A minibinder against a Brevibacillus suppressor of fused domain protein

The starting design, an 89-residue minibinder, laid a four-stranded sheet across a patch made mostly of loops on its target, a suppressor of fused domain protein from Brevibacillus.

Target sequence: MQPQYLDAITSVLGPVSKYYGIDGGHWPPKAMVTIEKGNVTYVVTLGVSLVPQPKVEQYTETPERLRRFELAFACETHWLAKNESQLLAYISGQTSLPWSYLTFLAQGHTIPCQEISQVNNLFTSILLAKPENAPAIPFPLVAGDPVNVLWMIPITSREQQFAESNGSEQLFSKSKGGRANEWIFNGEPKFLAD

Starting binder: MDEEDVEELIREILREALEEVEDEDEIEDLLEDDLEIYIEKYDDGDYVAYIAYIIGEEINAVLLVYVELDDDGEIQEIDVNLNLTKYDI

Modelled complex:
Amino acid sequence: MQPQYLDAITSVLGPVSKYYGIDGGHWPPKAMVTIEKGNVTYVVTLGVSLVPQPKVEQYTETPERLRRFELAFACETHWLAKNESQLLAYISGQTSLPWSYLTFLAQGHTIPCQEISQVNNLFTSILLAKPENAPAIPFPLVAGDPVNVLWMIPITSREQQFAESNGSEQLFSKSKGGRANEWIFNGEPKFLAD
Amino acid sequence: MDEEDVEELIREILREALEEVEDEDEIEDLLEDDLEIYIEKYDDGDYVAYIAYIIGEEINAVLLVYVELDDDGEIQEIDVNLNLTKYDI
Repeated sequence: MQPQYLDAITSVLGPVSKYYGIDGGHWPPKAMVTIEKGNVTYVVTLGVSLVPQPKVEQYTETPERLRRFELAFACETHWLAKNESQLLAYISGQTSLPWSYLTFLAQGHTIPCQEISQVNNLFTSILLAKPENAPAIPFPLVAGDPVNVLWMIPITSREQQFAESNGSEQLFSKSKGGRANEWIFNGEPKFLAD
Repeated sequence: MDEEDVEELIREILREALEEVEDEDEIEDLLEDDLEIYIEKYDDGDYVAYIAYIIGEEINAVLLVYVELDDDGEIQEIDVNLNLTKYDI
């Protein structure tokens, strides 16, 4: 399972720069990799999708479409280099969130992130999204289920309030300069003007 | 090892863990009314993973059991991961 996951990631993003085991020695085997590609660093989890998230069947009639996920984050490399350990620990911690609180993660959900606020105080939260132009990582099906790659996009408190009031789809429609590269953090808000 | 054997194992593990935090009558109610068990087999045929949840008003439990079987269908390896949370009343 892990070699197929890693092959899927590297086939799209290139060779792994760093590899972190995040499972503590227990099944399922979980890891997180960083990949430098040009001036962007990608962070992608693998193995989280081996276990279906709880409670998805209470939300939809087609739980097989939503119950498996991996997290992805992308930023210009210089931003990550200043705060790598703190941001990687945050991402690793969110891989357990559904099972720690008996909930699920899906497109449009937001998660608080103090770690990003310490890097740039305009940003307070993470929006989980599936941008059309983001790299399509071809993770294998797991027990017949697709794996949802959820991109973690830092958002400002104003953007979070907008999403709460109007829905995440409305926030995402405000992408500056179209939808190109909104999934790559560069220190600027992606959806609403400051 | 068949699915009934696994369900009995899952219930036994959960019962033992719950005895530390609940009364015997409440344990049996949780195991009857709030237990959900998912069984997944992978295409390679070498292992089986089981996932069980208890979602009660004051208790959540997540149990993951991984069983690797040999060619004869006997257990070659087993890994059990249980997370149990009781909320303050």

The binder's first strand made polar contacts, its middle strands covered the target's Trp27, Val51, Pro52, Trp99 and Leu102, and its fourth reached the target's His26. All structures and binding effects here were computed, not measured, and may be mistaken.

The first step put methionine in place of the binder's Tyr47, leucine in place of Asp79, glutamine in place of Val80 and valine in place of Asn81. Only Asp79 had firm contacts, hydrogen bonding to the target's His26 and Trp27 backbone. The set was predicted to weaken binding. No reliable pose emerged, perhaps because a leucine side chain cannot form those bonds.

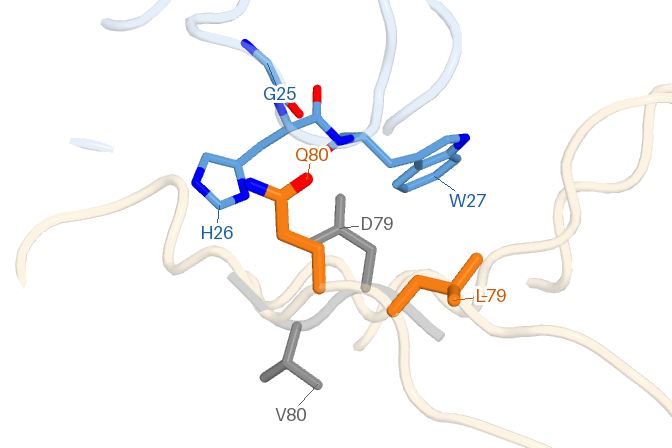
Leucine and glutamine (orange) in place of Asp79 and Val80 (gray), overlaid on the parent pose beside target His26 and Trp27 (blue). These views use one predicted model apiece and draw its polar contacts as dashes; some don't hold up in repeat predictions, and the text doesn't count them.

Next came arginine in place of Glu40, glycine in place of Ala49, glutamate in place of Tyr53 and lysine in place of Asn60. The originals touched the target's Arg68, Trp27, Pro52, Pro54 and Leu102. These swaps were expected to reduce affinity. The binder's placement became uncertain, with repulsion from target Arg68 one possible cause.

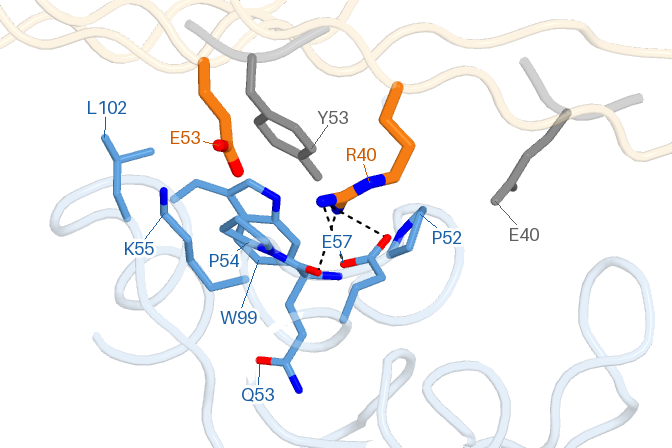
Glutamate in place of Tyr53 and arginine in place of Glu40, with target Pro52, Pro54 and Leu102.

Phenylalanine went in place of each of Glu40, Tyr47 and Tyr53, with threonine in place of Leu64. On the target, Glu40 had paired with Arg68, Tyr53 had bonded to the Pro52 backbone, and Leu64 had rested against Trp27 and Val51. The combination was predicted to be deleterious. It gave no dependable pose, possibly because phenylalanine could supply neither the charge nor the hydroxyl.

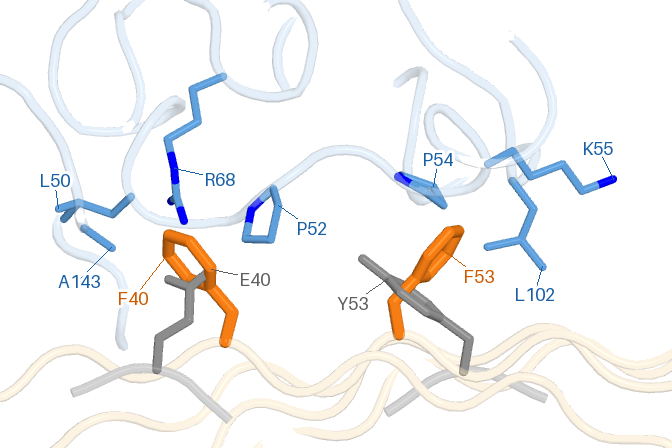
Phenylalanine in place of Tyr53 and Glu40, overlaid on the parent pose near target Pro52 and Arg68.

Another step tried threonine in place of both Tyr53 and Val62, tyrosine in place of Asn60 and glutamate in place of Leu64. These positions covered the target's Trp27, Val51, Pro54, Trp99 and Leu102. Binding was predicted to weaken. The pose was unresolved, and the added polarity probably suited this greasy surface poorly.

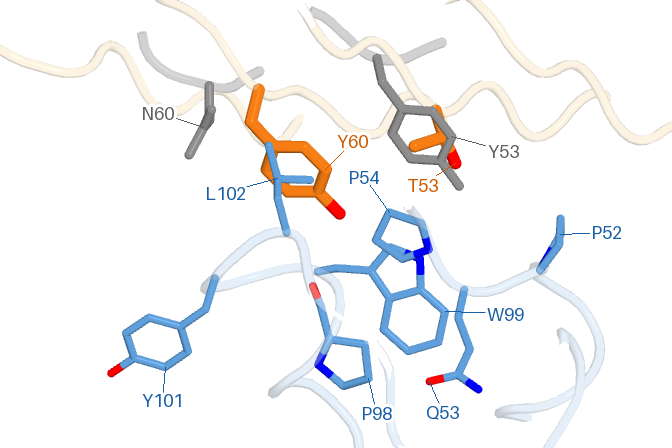
Threonine in place of Tyr53 and tyrosine in place of Asn60, overlaid on the parent pose near target Trp99 and Leu102.

Leucine in place of Glu40, the salt-bridge partner of target Arg68, was then tested alone. It was predicted to be damaging. The binder had no clear position, suggesting that the charge pair helped to locate it.

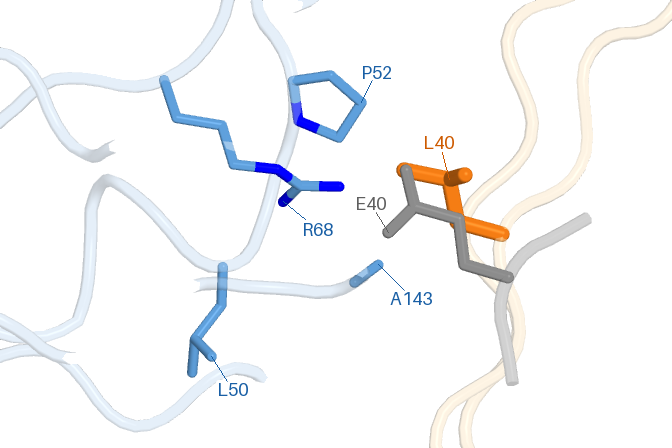
Leucine in place of Glu40, near target Arg68 and Ala143.

The following step put tyrosine in place of Glu36, tryptophan in place of Tyr42, alanine in place of Tyr53 and threonine in place of Gly56. Glu36 had sat near the target's like-charged Glu57, the tyrosines had bonded to the target backbone at Leu50 and Pro52, and Gly56 had no steady partner. The set was predicted to be neutral and was not kept. In a shifted pose, binder Tyr36 hydrogen bonded to the target's Glu57 and Lys55 backbone, binder Trp42 met target Val142 and Ala143, and binder Ala53 met target Leu102. Gains may have offset losses.

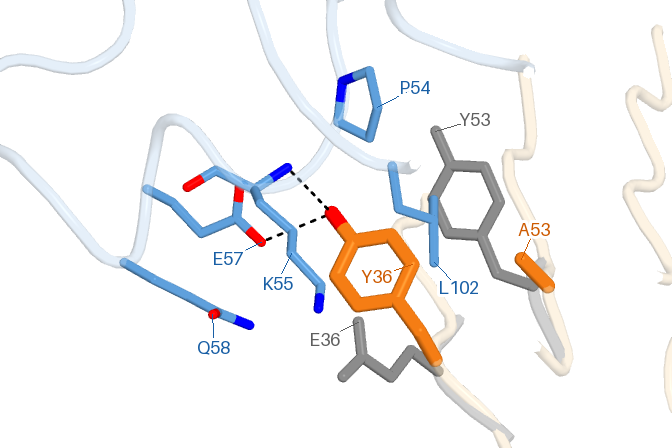
Tyrosine in place of Glu36 and alanine in place of Tyr53, with the old binder overlaid on the new pose near target Lys55, Glu57 and Leu102.

Tryptophan in place of Tyr42 returned alongside alanine in place of Ile51, arginine in place of Leu69 and glutamate in place of Asp79. Ile51 had pressed against target Val51 and Pro52, Tyr42 and Asp79 had made the bonds described above, and Leu69 lay outside the interface. This was expected to reduce affinity. With no trustworthy pose, no single swap could be blamed.

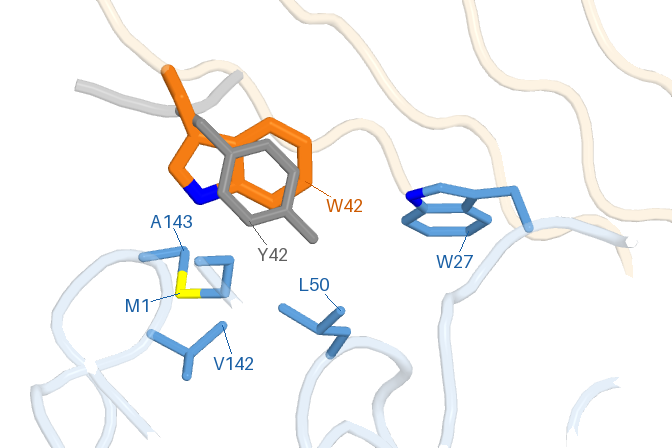
Tryptophan in place of Tyr42, overlaid on the parent pose near target Leu50, Val142 and Ala143.

Alanine in place of Ile51 was then combined with isoleucine in place of Leu9, glutamate in place of Gln76 and leucine in place of Tyr87. Only Ile51 had steadily touched the target. The set was predicted to strengthen binding and became the parent sequence. Binder Ala51 merely grazed target Val51, while binder Glu36 gained a hydrogen bond to the target's Lys55 backbone and binder Tyr53 reached target Leu102. A smaller side chain may have let the sheet settle, although no swap was isolated.

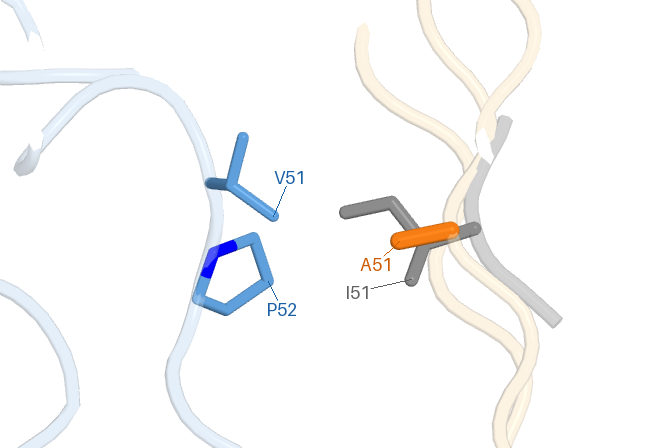
Alanine in place of Ile51, beside target Val51 and Pro52.

On this parent, isoleucine went in place of Ala52, which had no lasting target contact. It was predicted to be severely damaging. No convincing pose remained; the contacts did not explain this, though the bulkier side chain may have crowded the binder's own fold.

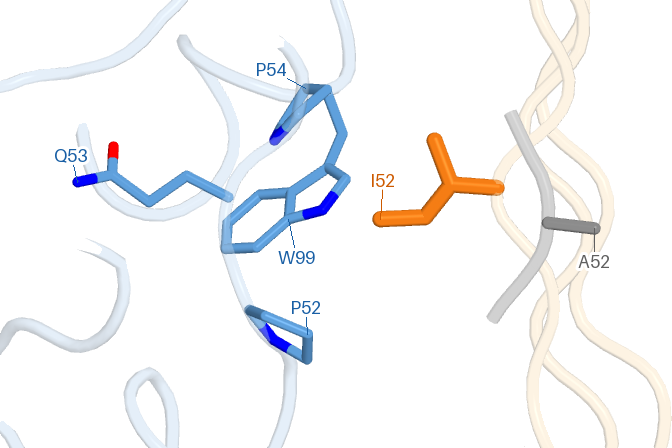
Isoleucine in place of Ala52, with target Pro52, Pro54 and Trp99.

Then came tyrosine in place of Glu36, arginine in place of Tyr38, leucine in place of Ile55 and glutamate in place of Asp79. The old residues engaged the target's Lys55, Pro52, Glu57, Leu102, His26 and Trp27. The swaps were predicted to be deleterious. Placement was uncertain, perhaps partly from losing the aromatic ring against target Pro52.

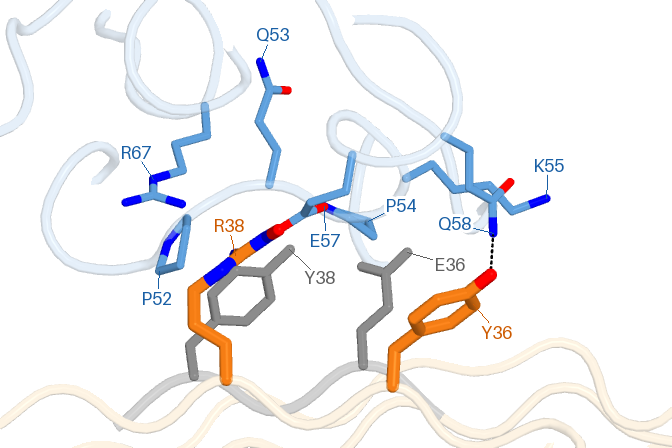
Arginine in place of Tyr38 and tyrosine in place of Glu36, near target Pro52, Lys55 and Glu57.

Tyrosine in place of Leu64 enlarged a residue that by then only brushed the target's Trp27, Pro28 and Val51. It was expected to reduce affinity. The ring did lie against those residues, but the pose moved and binder Ala49 left target Trp27, so the added bulk probably displaced a more useful contact.

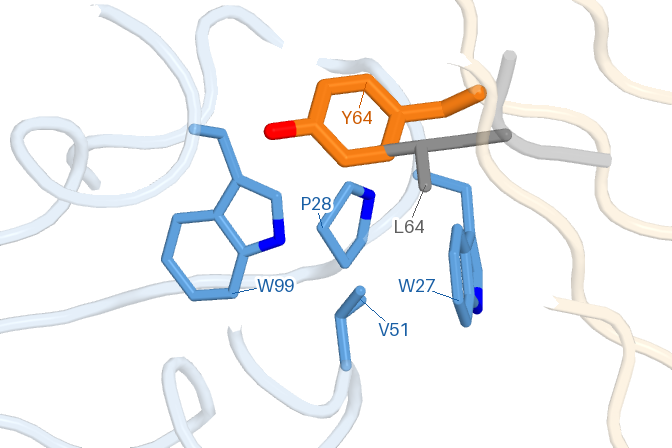
Tyrosine in place of Leu64, beside target Trp27, Pro28 and Val51.

Glycine in place of Ala49 removed the methyl group resting on target Trp27. Binding was predicted to weaken greatly. No settled pose was found, plausibly because glycine both left a gap and loosened the strand.

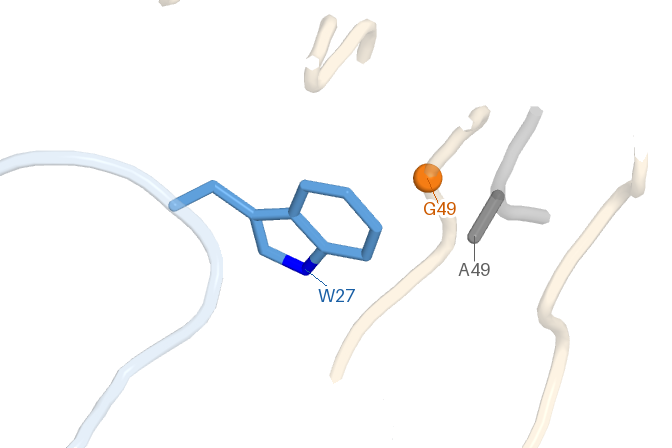
Glycine in place of Ala49, beside target Trp27.

Threonine was tried in place of Asp79, which hydrogen bonded to the target's His26 and Trp27 backbone. The swap was predicted to be highly deleterious. The binder could not be placed reliably, suggesting that a short, neutral side chain could not stand in for the carboxylate.

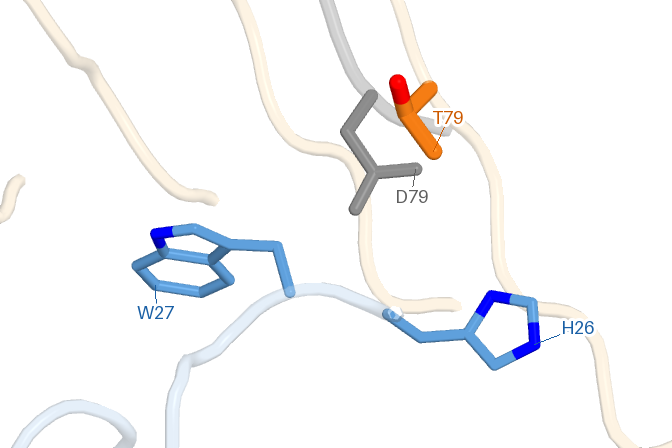
Threonine in place of Asp79, beside target His26 and Trp27.

Valine went in place of Tyr50, a second-strand residue with no steady hold on the target. This was expected to enhance affinity greatly, and it joined the parent sequence. The valine made no steady contact either, but binder Tyr38 gained a hydrogen bond to target Glu57, and binder Ala51 closed onto target Pro52. Binder Glu40 left that proline, and binder Tyr42 lost its backbone bond. The benefit was probably indirect, through a change in how the sheet sat.

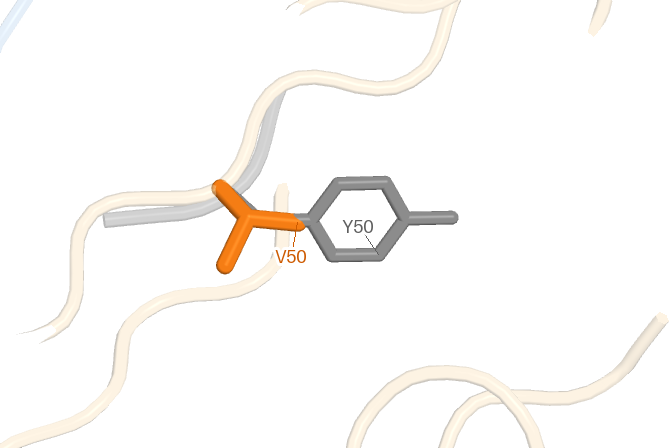
Valine in place of Tyr50, with no target residue near enough to draw.

Glutamine in place of Ile54 altered a residue that just skimmed target Leu102. It was predicted to weaken binding sharply. The faint contact persisted, but the binder shifted, parting its Ala49 from target Trp27 and breaking hydrogen bonds to target Lys55 and Glu57. The isoleucine may have supported the sheet's shape.

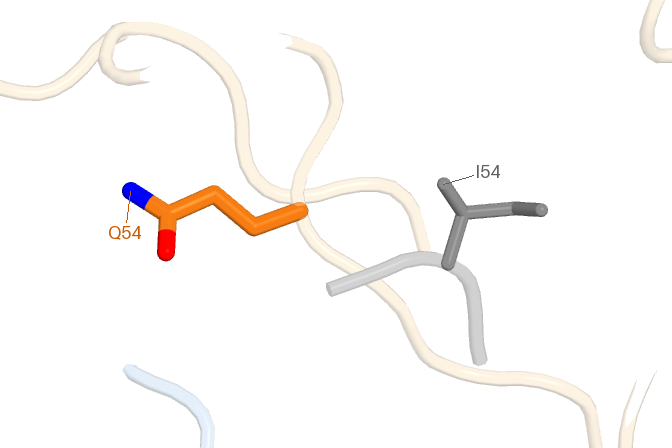
Glutamine in place of Ile54, with the old binder overlaid on the new pose.

A further step put lysine in place of Glu36, arginine in place of Tyr38, aspartate in place of Glu40 and phenylalanine in place of Ile54. The first-strand residues among these had contacts that included target Lys55, Glu57, Arg67 and Arg68. The set was predicted to be very damaging. No credible pose resulted, possibly because new positive charges faced a largely basic patch.

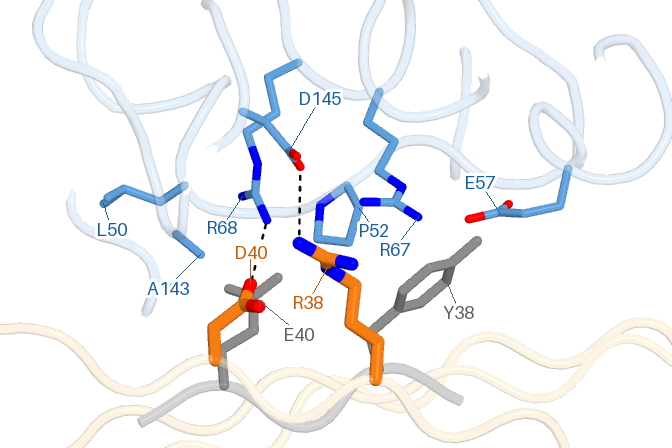
Arginine in place of Tyr38 and aspartate in place of Glu40, near target Glu57, Arg67 and Arg68.

Tyrosine was tested alone in place of Glu36, which bonded to the target's Gln58 and Lys55 backbone. It was predicted to be tolerated, without gain, and was not carried forward. The tyrosine kept the backbone bond, lay against target Pro54 and bonded to target Glu57, but the pose shifted and binder Tyr38 lost that glutamate, apparently an even trade.

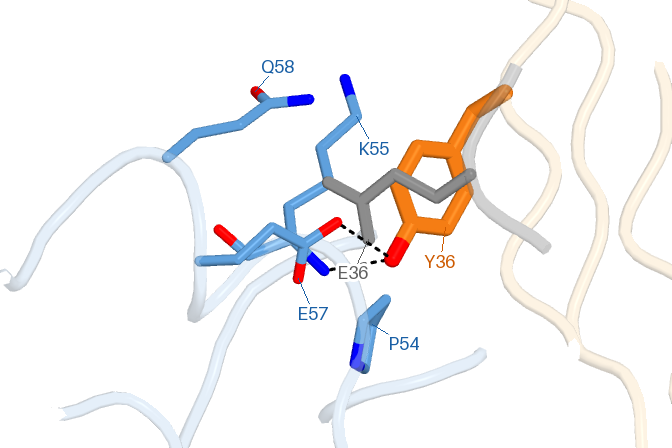
Tyrosine in place of Glu36, beside target Pro54, Lys55, Glu57 and Gln58.

Glutamate alone in place of Asp79 lengthened the acid that met target His26 and Trp27. The swap was predicted to be neutral, and the parent sequence stood. Glutamate kept the bond to the target's Trp27 backbone and traded the histidine bond for packing, so the carboxylate seemed to matter more than its reach.

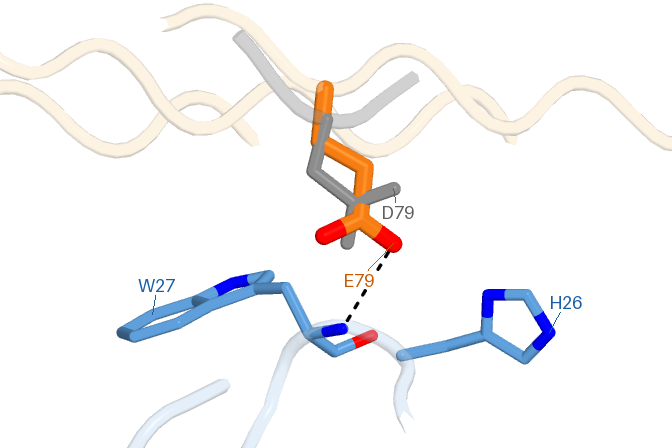
Glutamate in place of Asp79, beside target His26 and Trp27.

The best design, predicted to bind far more strongly than the start, carried isoleucine in place of Leu9, valine in place of Tyr50, alanine in place of Ile51, glutamate in place of Gln76 and leucine in place of Tyr87.

Final binder: MDEEDVEEIIREILREALEEVEDEDEIEDLLEDDLEIYIEKYDDGDYVAVAAYIIGEEINAVLLVYVELDDDGEIEEIDVNLNLTKLDI

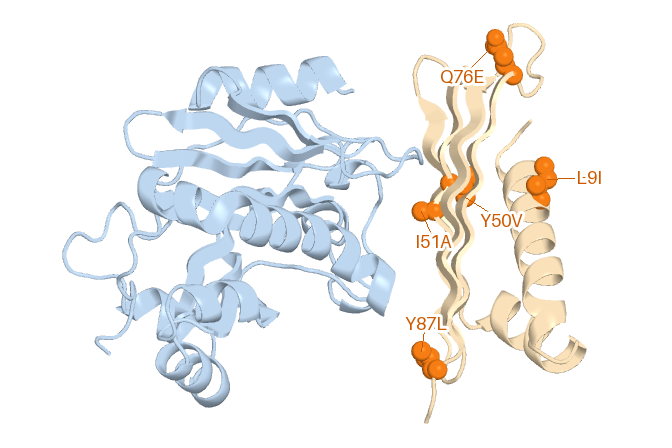
The final complex, with the target pale blue, the binder pale orange and the changed side chains as orange spheres.

The predictions favored a binder with acids flanking a close-fitting, mostly nonpolar center: glutamate at position 40 for target Arg68, and aspartate or glutamate at 79 for target His26 and Trp27. Between them, alanine at binder position 49 suited target Trp27 and, less certainly, alanine at 51 suited target Pro52. The preferred model also used the binder's Tyr38 and Tyr53 for both packing and hydrogen bonds, its Tyr66 against target Trp27, and its Ile55, Asn60 and Val62 around target Leu102. Binder position 36 accepted glutamate or tyrosine.

Binder residues with little or no target contact mattered too, with Val50, Ala52 and Ile54 favored. The predictions argued against removing either flanking acid, glycine at 49, tyrosine at 64, isoleucine at 52, glutamine at 54 and, from combined swaps only, positive charge along the first strand.